# An antibody Fv against a bacterial putative pre-16S rRNA nuclease

This site mixes exposed greasy side chains with polar groups and charges, spread over helices, strands and loops. A binder has to cover the greasy parts while replacing the hydrogen bonds that polar atoms lose with water. Every structure here is computed, and every binding outcome is inferred from those models without any measurement.

Target nuclease: MRILGLDLGSKTIGVAVSDPLGFTAQGLTTVRRTNKEKDIAEIKKFCDEYDAKVIVIGLPKNMNGTIGPSGEIAMAFGKVIEEELNVEVKFWDERLTTVAAHKAMLEADLSRNKRKKIVDKVASTYILQGYLDMISRK

Starting Fv: VH: EVQLVESGGGLVQPGGSLRLSCAASGFTLLLYTIHWVRQAPGKGLEWVASINTLFRKTYYADSVKGRFTISADTSKNTAYLQMNSLRAEDTAVYYCARKDILNPDKGADYWGQGTLVTVSS VL: DIQMTQSPSSLSASVGDRVTITCRASQSFSYYLAWYQQKPGKAPKLLIYSATTLQSGVPSRFSGSRSGTDFTLTISSLQPEDFATYYCQQDGGVLWTFGQGTKVEIK

Co-folded model of the target and the binder:
């Protein structure tokens, strides 16, 4: 049983998966968003492929910790996933993950085009890793 | 061109220390897990340690836990294996290899040439 | 931990023979499996990843298959350059486990 991580963007969904032992997040793919039904179907394919019963979704919060419109959208999407796919959805605070992803890509000295291709994948990897680190401390 | 080059091997007495280096070129270590794998003379491959450089998380085989420390310096694009309290059974050729963090289904496509460590009195 | 057991430990074959090497996992797992070739004095070379996918540049006489916890590397027609030791590997991303190896000798 593996755990998926999702970075919900307006045009794309970054997808990561835990290694089989749950130690580290591994980048999987970027899904191009079309509509709700097709987006959910794509996620279902990954859940079925990896036997995932837990999905971690990045939760954008305002810097003061409150939930804004983007966070409301993420929570609504998570509820649909739980109901449609019969999986447990967990949310992970995104306030520092996008910054960390961009910093990592700058340290890697990647071209602008290469960075655009992988940014969602890296971001989803940071989201999932944060959750994995939290559960491993318990 | 992607390349990994190990260095730092040599002859050392039991109880001694060595530091191995794995210098990478043609790619950034930051997006890869770097693995150390050793091979004793006439024996098979034995996994030793790894570092996920993106999150700086380290993993060790039971046979080396507490004695070996893996690290990476992304500014030098180099991974290291600090080997302390060396034993005769640590005698081997040590290889480094890369594992793509962002493509987990891919195998280890590039390996270094290996560096020989001999632990003998 | 998952143990990877290869069989046979060695074999002798003639050029043109079909060669089969088996790797068994001690339990079911969702890790990726890879096969490597190693010639004396050289680093391992990746042949197969994800149990069945041929690495770029590897001849098509090499193939991999899976049935449950049993994994097979097949060389359909052995060539003189295939004299080597072959290793299966459980690839967990951050943790690796190798089989003990199979030495293929040309008669």
């Amino acid at each position: 049983m593996r755990i998926l991580g999702l970075d919900l963007g307006s045009k794309t969904i970054g997808v990561a998966v835990s290694d089989p032992l749950g130690f580290t997040a591994q980048g999987l793919t970027t899904v191009r968003r079309t509509n709700k039904e097709k987006d959910i179907a794509e996620i279902k394919k990954f859940c079925d492929e990896y036997d995932a019963k837990v999905i971690v979704i990045g939760l954008p919060k305002n810097m003061n910790g409150t939930i804004g419109p983007s966070g409301e959208i993420a929570m609504a999407f998570g509820k649909v996933i739980e109901e449609e796919l019969n999986v447990e959805v967990k949310f992970w605070d995104e306030r520092l993950t996008t910054v960390a992803a961009h910093k990592a890509m700058l340290e890697a000295d990647l071209s602008r085009n290469k960075r655009k291709k992988i940014v969602d994948k890296v971001a989803s990897t940071y989201i999932l890793q944060g959750y994995l680190d939290m559960i491993s401390r318990k | 061109e992607v390349q990994l080059v190990e260095s730092g091997g040599g002859l050392v007495q039991p109880g001694g220390s060595l530091r191995l280096s794995c210098a990478a070129s043609g790619f950034t270590l930051l997006l890869y897990t770097i693995h150390w794998v050793r091979q004793a003379p006439g024996k098979g491959l034995e996994w030793v340690a790894s570092i996920n450089t993106l999150f700086r998380k380290t993993y060790y085989a039971d046979s080396v836990k507490g004695r070996f420390t893996i690290s990476a310096d992304t500014s030098k694009n180099t991974a290291y294996l600090q080997m302390n309290s060396l034993r005769a059974e640590d005698t081997a050729v040590y290889y480094c290899a890369r594992k793509d963090i962002l493509n987990p289904d891919k195998g280890a496509d590039y390996w270094g040439q290996g560096t020989l460590v001999t632990v003998s009195s | 931990d998952i143990q990877m057991t290869q069989s046979p430990s060695s074999l002798s074959a003639s050029v043109g023979d079909r060669v089969t090497i088996t790797c068994r996992a001690s339990q079911s797992f969702s890790y990726y499996l890879a096969w490597y070739q190693q010639k004396p004095g050289k680093a391992p070379k990746l042949l197969i990843y994800s149990a069945t996918t041929l690495q770029s540049g590897v001849p098509s006489r090499f193939s991999g298959s899976r049935s449950g916890t049993d994994f097979t590397l097949t060389i359909s027609s052995l060539q003189p350059e295939d004299f080597a030791t072959y290793y299966c590997q459980q690839d967990g991303g951050v943790l690796w486990t190798f089989g003990q190896g199979t030495k293929v000798e040309i008669k």

HC and LC mark the antibody's heavy and light chains, each numbered sequentially. Each step mutates the working design, the best so far, and is compared with it. The starting Fv has no reliably modelled pose.

## Heavy-chain loops and CDR-L3

Q: What does HC L54F do in CDR-H2?

A: It is predicted to weaken binding and is dropped. Neither leucine nor the bulkier phenylalanine gives a dependable pose, so contacts cannot explain why.

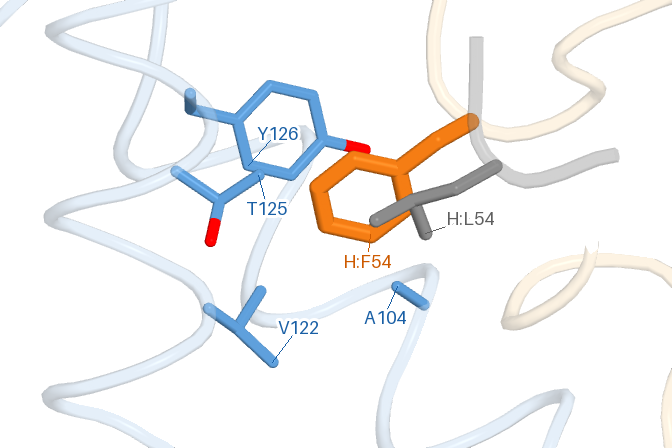
HC L54F near target Ala104, Val122, Thr125 and Tyr126, with the old side chain gray, the new one orange and target residues blue. These views use one predicted model apiece and draw its polar contacts as dashes; some don't hold up in repeat predictions, and the text doesn't count them.

Q: How does LC L95P fare in CDR-L3?

A: Predicted binding weakens, so Leu95 stays. Proline restricts the backbone, but with the pose still uncertain, that cause is only a guess.

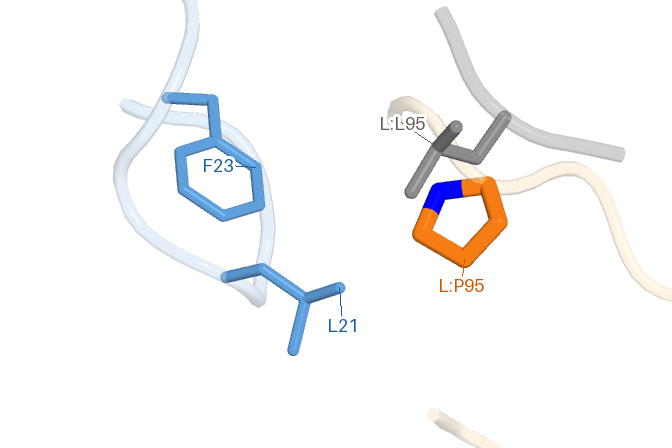
LC L95P near target Leu21 and Phe23.

Q: What about its neighbor, LC V94R?

A: This is also predicted to weaken binding and is discarded. A long, charged side chain replaces a small hydrophobic one, and no trustworthy contacts emerge to interpret.

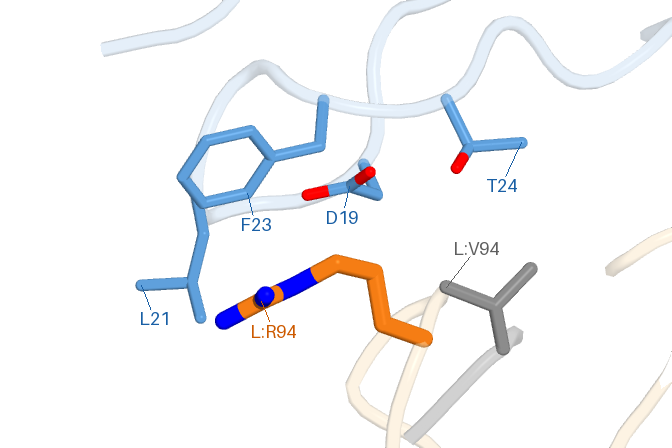
LC V94R near target Asp19, Leu21, Phe23 and Thr24.

Q: What happens when HC L31G, in CDR-H1, accompanies HC L54F?

A: The pair is predicted to weaken binding, and neither is kept. The pose remains unsettled, and since L54F fares poorly alone, the glycine's share is unknown.

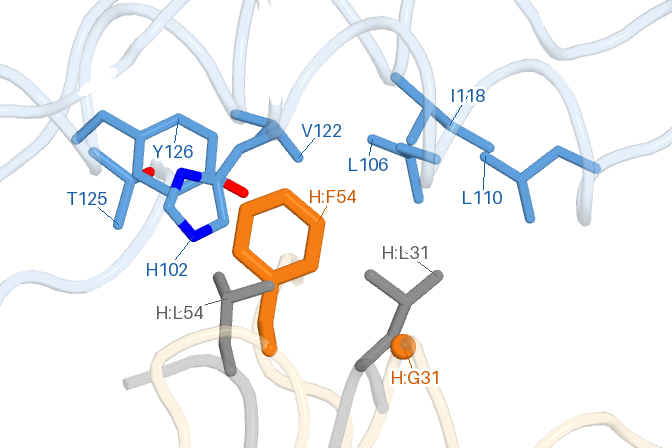
HC L31G and L54F near target Leu110, Ile118, Val122 and Tyr126.

## Around the target's Pro20–Thr24 loop

Q: What does LC G92L do in CDR-L3?

A: It is predicted to strengthen binding and joins the working design. A credible pose appears, with LC Leu92 against target Pro20 and Leu21. Leucine probably covers nonpolar surface that glycine, lacking a side chain, cannot.

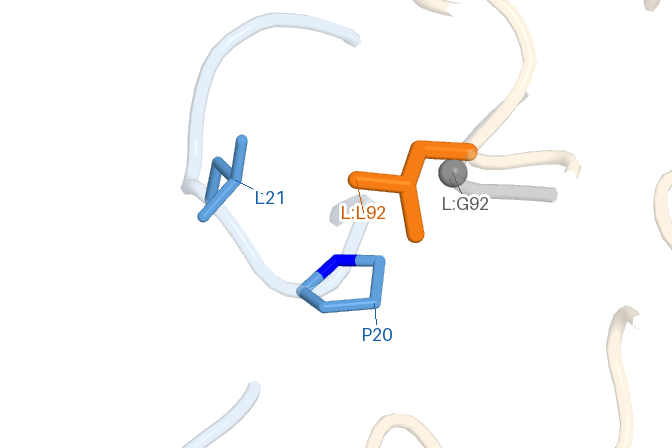
LC G92L beside target Pro20 and Leu21.

Q: Next door, what follows from LC D91S?

A: Predicted binding weakens sharply, so Asp91 stays. The aspartate has no consistent target contact, yet serine leaves the pose unreliable. Contacts do not explain this, though Asp91 may support the loop's shape.

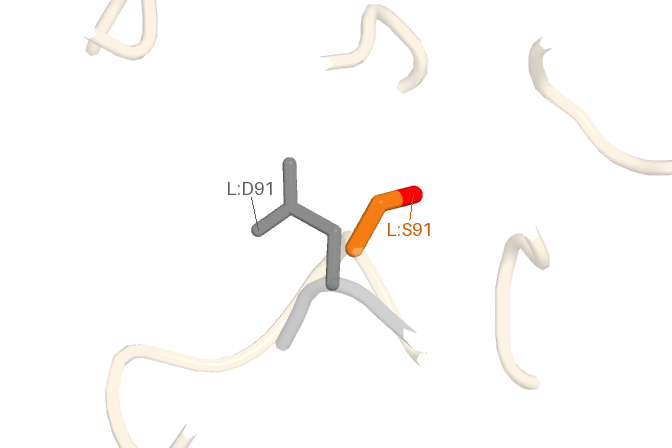
LC D91S, with no target residue close enough to draw.

Q: And on the other side, LC G93M?

A: It is predicted to weaken binding greatly and is rejected. LC Gly93 only grazes target Gln26, and with methionine the pose becomes uncertain. The loop may need glycine's small size or backbone freedom.

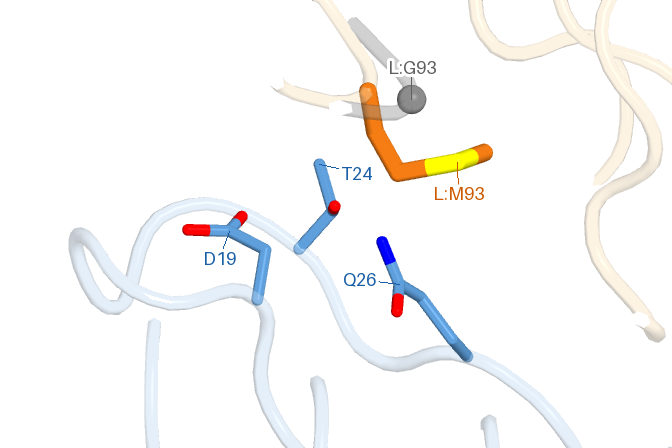
LC G93M near target Asp19, Thr24 and Gln26.

Q: How do HC N52D in CDR-H2 and LC F29P in CDR-L1 fare together?

A: Binding is predicted to be much weaker, and both are dropped. Beforehand, HC Asn52 brushes target Thr24 and LC Phe29 rests on Pro20 and Leu21; afterward, no reliable pose remains. The added charge, the lost ring or proline's rigidity could each be responsible.

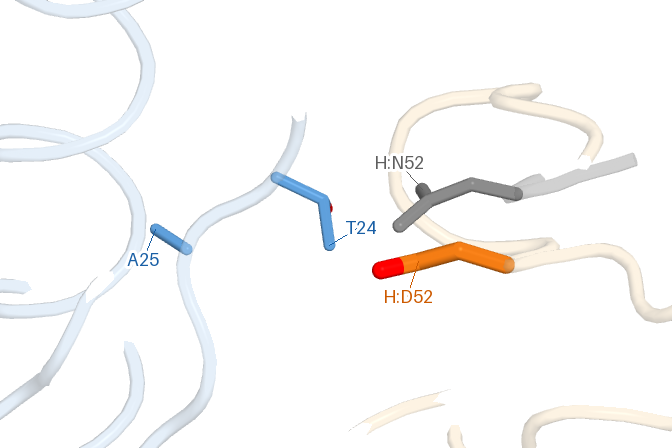
HC N52D near target Thr24 and Ala25.

Q: What does HC Y59F, removing a hydroxyl in CDR-H2, do?

A: It is predicted to strengthen binding greatly and is carried forward. Both rings lie against target Phe23 and Thr24, but now HC Asn52 and Lys57 also pack against Thr24, while LC Leu95 shifts from Phe23 to Leu21. Losing the hydroxyl may make the ring easier to bury and let its neighbors settle.

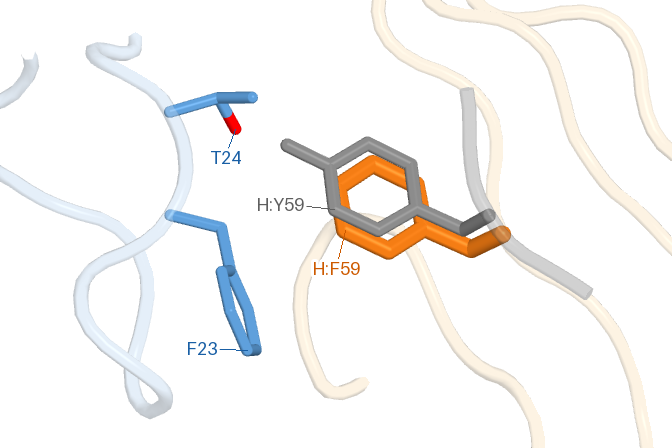
HC Y59F beside target Phe23 and Thr24.

Q: What comes of LC W96F in CDR-L3?

A: Predicted binding is about the same, and Trp96 is retained. Neither ring touches the target consistently, which may explain the tolerance.

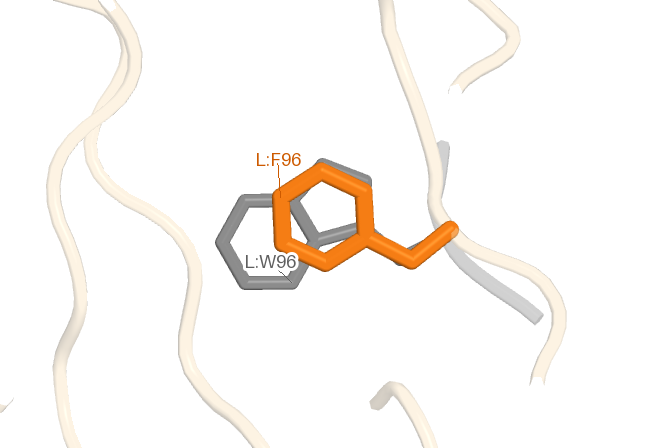
LC W96F, with no target residue within drawing range.

## Facing the target's helices

Q: What does HC F55Y, adding a hydroxyl in CDR-H2, do?

A: It is predicted to weaken binding severely and is discarded. HC Phe55 packs against target Thr125, Tyr126 and Gln129. Tyrosine trades the Thr125 packing for Thr24, and hydrogen-bonds to Thr125 and the backbones of Ala25 and Thr125.

HC Asn103 also gains a hydrogen bond to target Lys121, but HC Thr28 loses target Ala108 and HC Lys57 loses target Thr24. The longer side chain may shift the Fv at a cost the new bonds cannot repay.

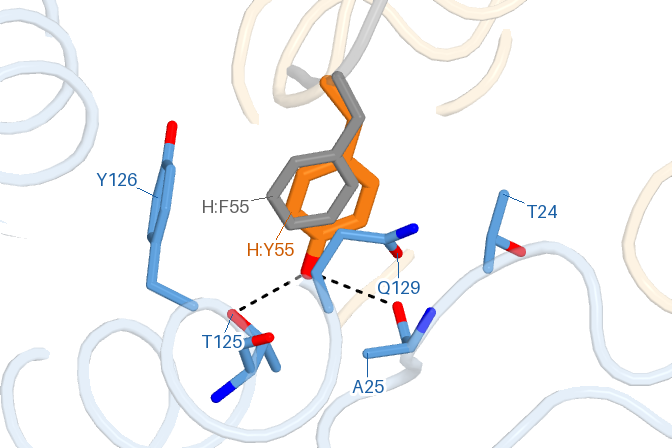
HC F55Y among target Thr24, Ala25, Thr125, Tyr126 and Gln129.

Q: What about HC F55H together with HC P104A in CDR-H3?

A: The pair is predicted to strengthen binding, and both enter the working design. HC His55 keeps phenylalanine's packing partners and adds a hydrogen bond to target Thr125. HC Ala104 keeps proline's contact with target Gln26, loses Leu28 and forms a backbone-to-backbone hydrogen bond with Gly27.

Elsewhere, HC Leu54's backbone bonds to target Tyr126, HC Asn103 bonds to target Lys121, and LC Tyr32 meets target Tyr50, while HC Asn52 stops packing against target Thr24. Histidine may supply polarity without tyrosine's length, and alanine has the backbone NH that proline lacks, but neither can be credited separately.

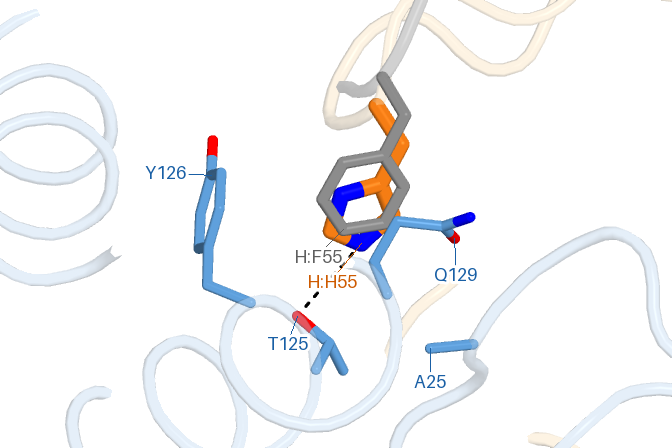
HC F55H among target Ala25, Thr125, Tyr126 and Gln129.

Q: What follows from HC L54V in CDR-H2?

A: Predicted binding falls steeply, so Leu54 stays. Valine still packs against target Tyr126 but loses the backbone hydrogen bond to it. Since phenylalanine also fared worse in the starting design, leucine's particular shape may suit this spot.

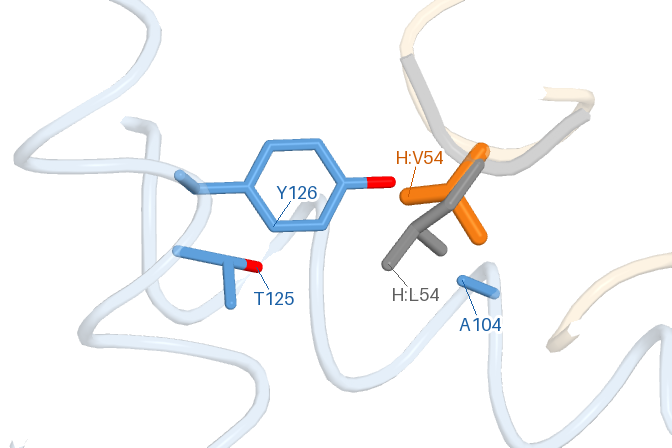
HC L54V near target Ala104, Thr125 and Tyr126.

Q: What does HC L31N do in CDR-H1?

A: It is predicted to weaken binding and is not kept. HC Leu31 lightly touches target Ala108, Leu110 and Ile118, whereas asparagine misses Leu110. A polar amide probably suits this greasy patch less well.

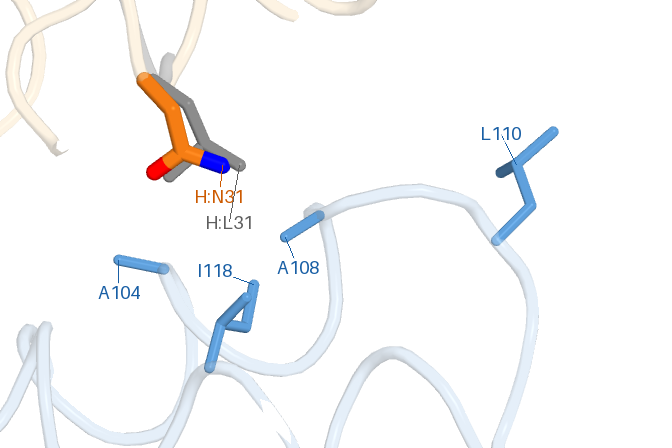
HC L31N near target Ala108, Leu110 and Ile118.

## CDR-L1

Q: How does LC Y32S fare?

A: Predicted binding barely changes, and Tyr32 remains. Serine gives up tyrosine's packing and hydrogen bond with target Tyr50, suggesting that this contact contributes little overall.

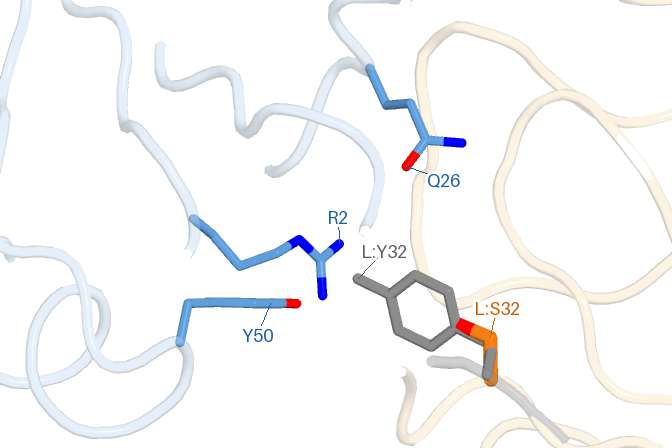
LC Y32S near target Arg2, Gln26 and Tyr50.

## The whole interface

The best design carries LC G92L and HC Y59F, F55H and P104A. Its interface is modelled with confidence, and it is predicted to bind far more strongly than the start.

Final Fv: VH: EVQLVESGGGLVQPGGSLRLSCAASGFTLLLYTIHWVRQAPGKGLEWVASINTLHRKTFYADSVKGRFTISADTSKNTAYLQMNSLRAEDTAVYYCARKDILNADKGADYWGQGTLVTVSS VL: DIQMTQSPSSLSASVGDRVTITCRASQSFSYYLAWYQQKPGKAPKLLIYSATTLQSGVPSRFSGSRSGTDFTLTISSLQPEDFATYYCQQDLGVLWTFGQGTKVEIK

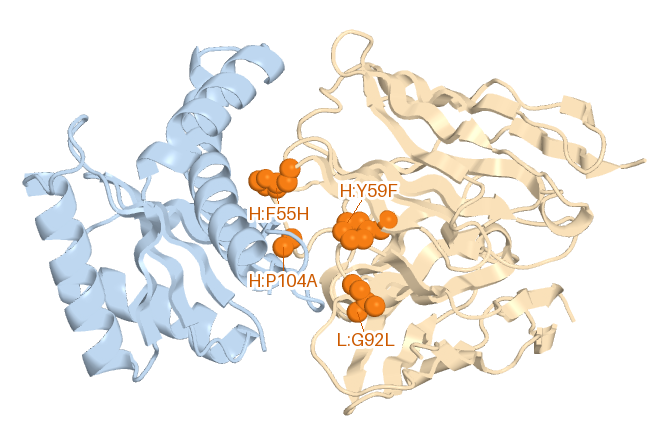
The final complex, with the target pale blue, the binder pale orange and side chains that differ from the start as orange spheres.

The predictions favor hydrophobic cover for the target's loop: LC Leu92 and Leu95 at its Pro20–Leu21 end, and HC Phe59 and LC Val94 against Phe23 and Thr24.

On the target's helices, they favor HC Leu54 against Tyr126, a compact ring such as HC His55 beside Thr125, and nonpolar HC Leu31 near Leu110. HC Leu102 covers target Ile118, Lys121 and Val122, and HC Lys57 forms a salt bridge with target Asp133, though neither is varied here. The CDR-H3 backbone, at HC Ile101, Asn103 and Ala104, hydrogen-bonds to target Gly27.

The models argue against tyrosine at HC 55 or 59, valine or phenylalanine at HC 54, and asparagine at HC 31. They also favor keeping LC Asp91 and Gly93 despite their scant target contact, while LC 32 and 96 tolerate the replacements tried.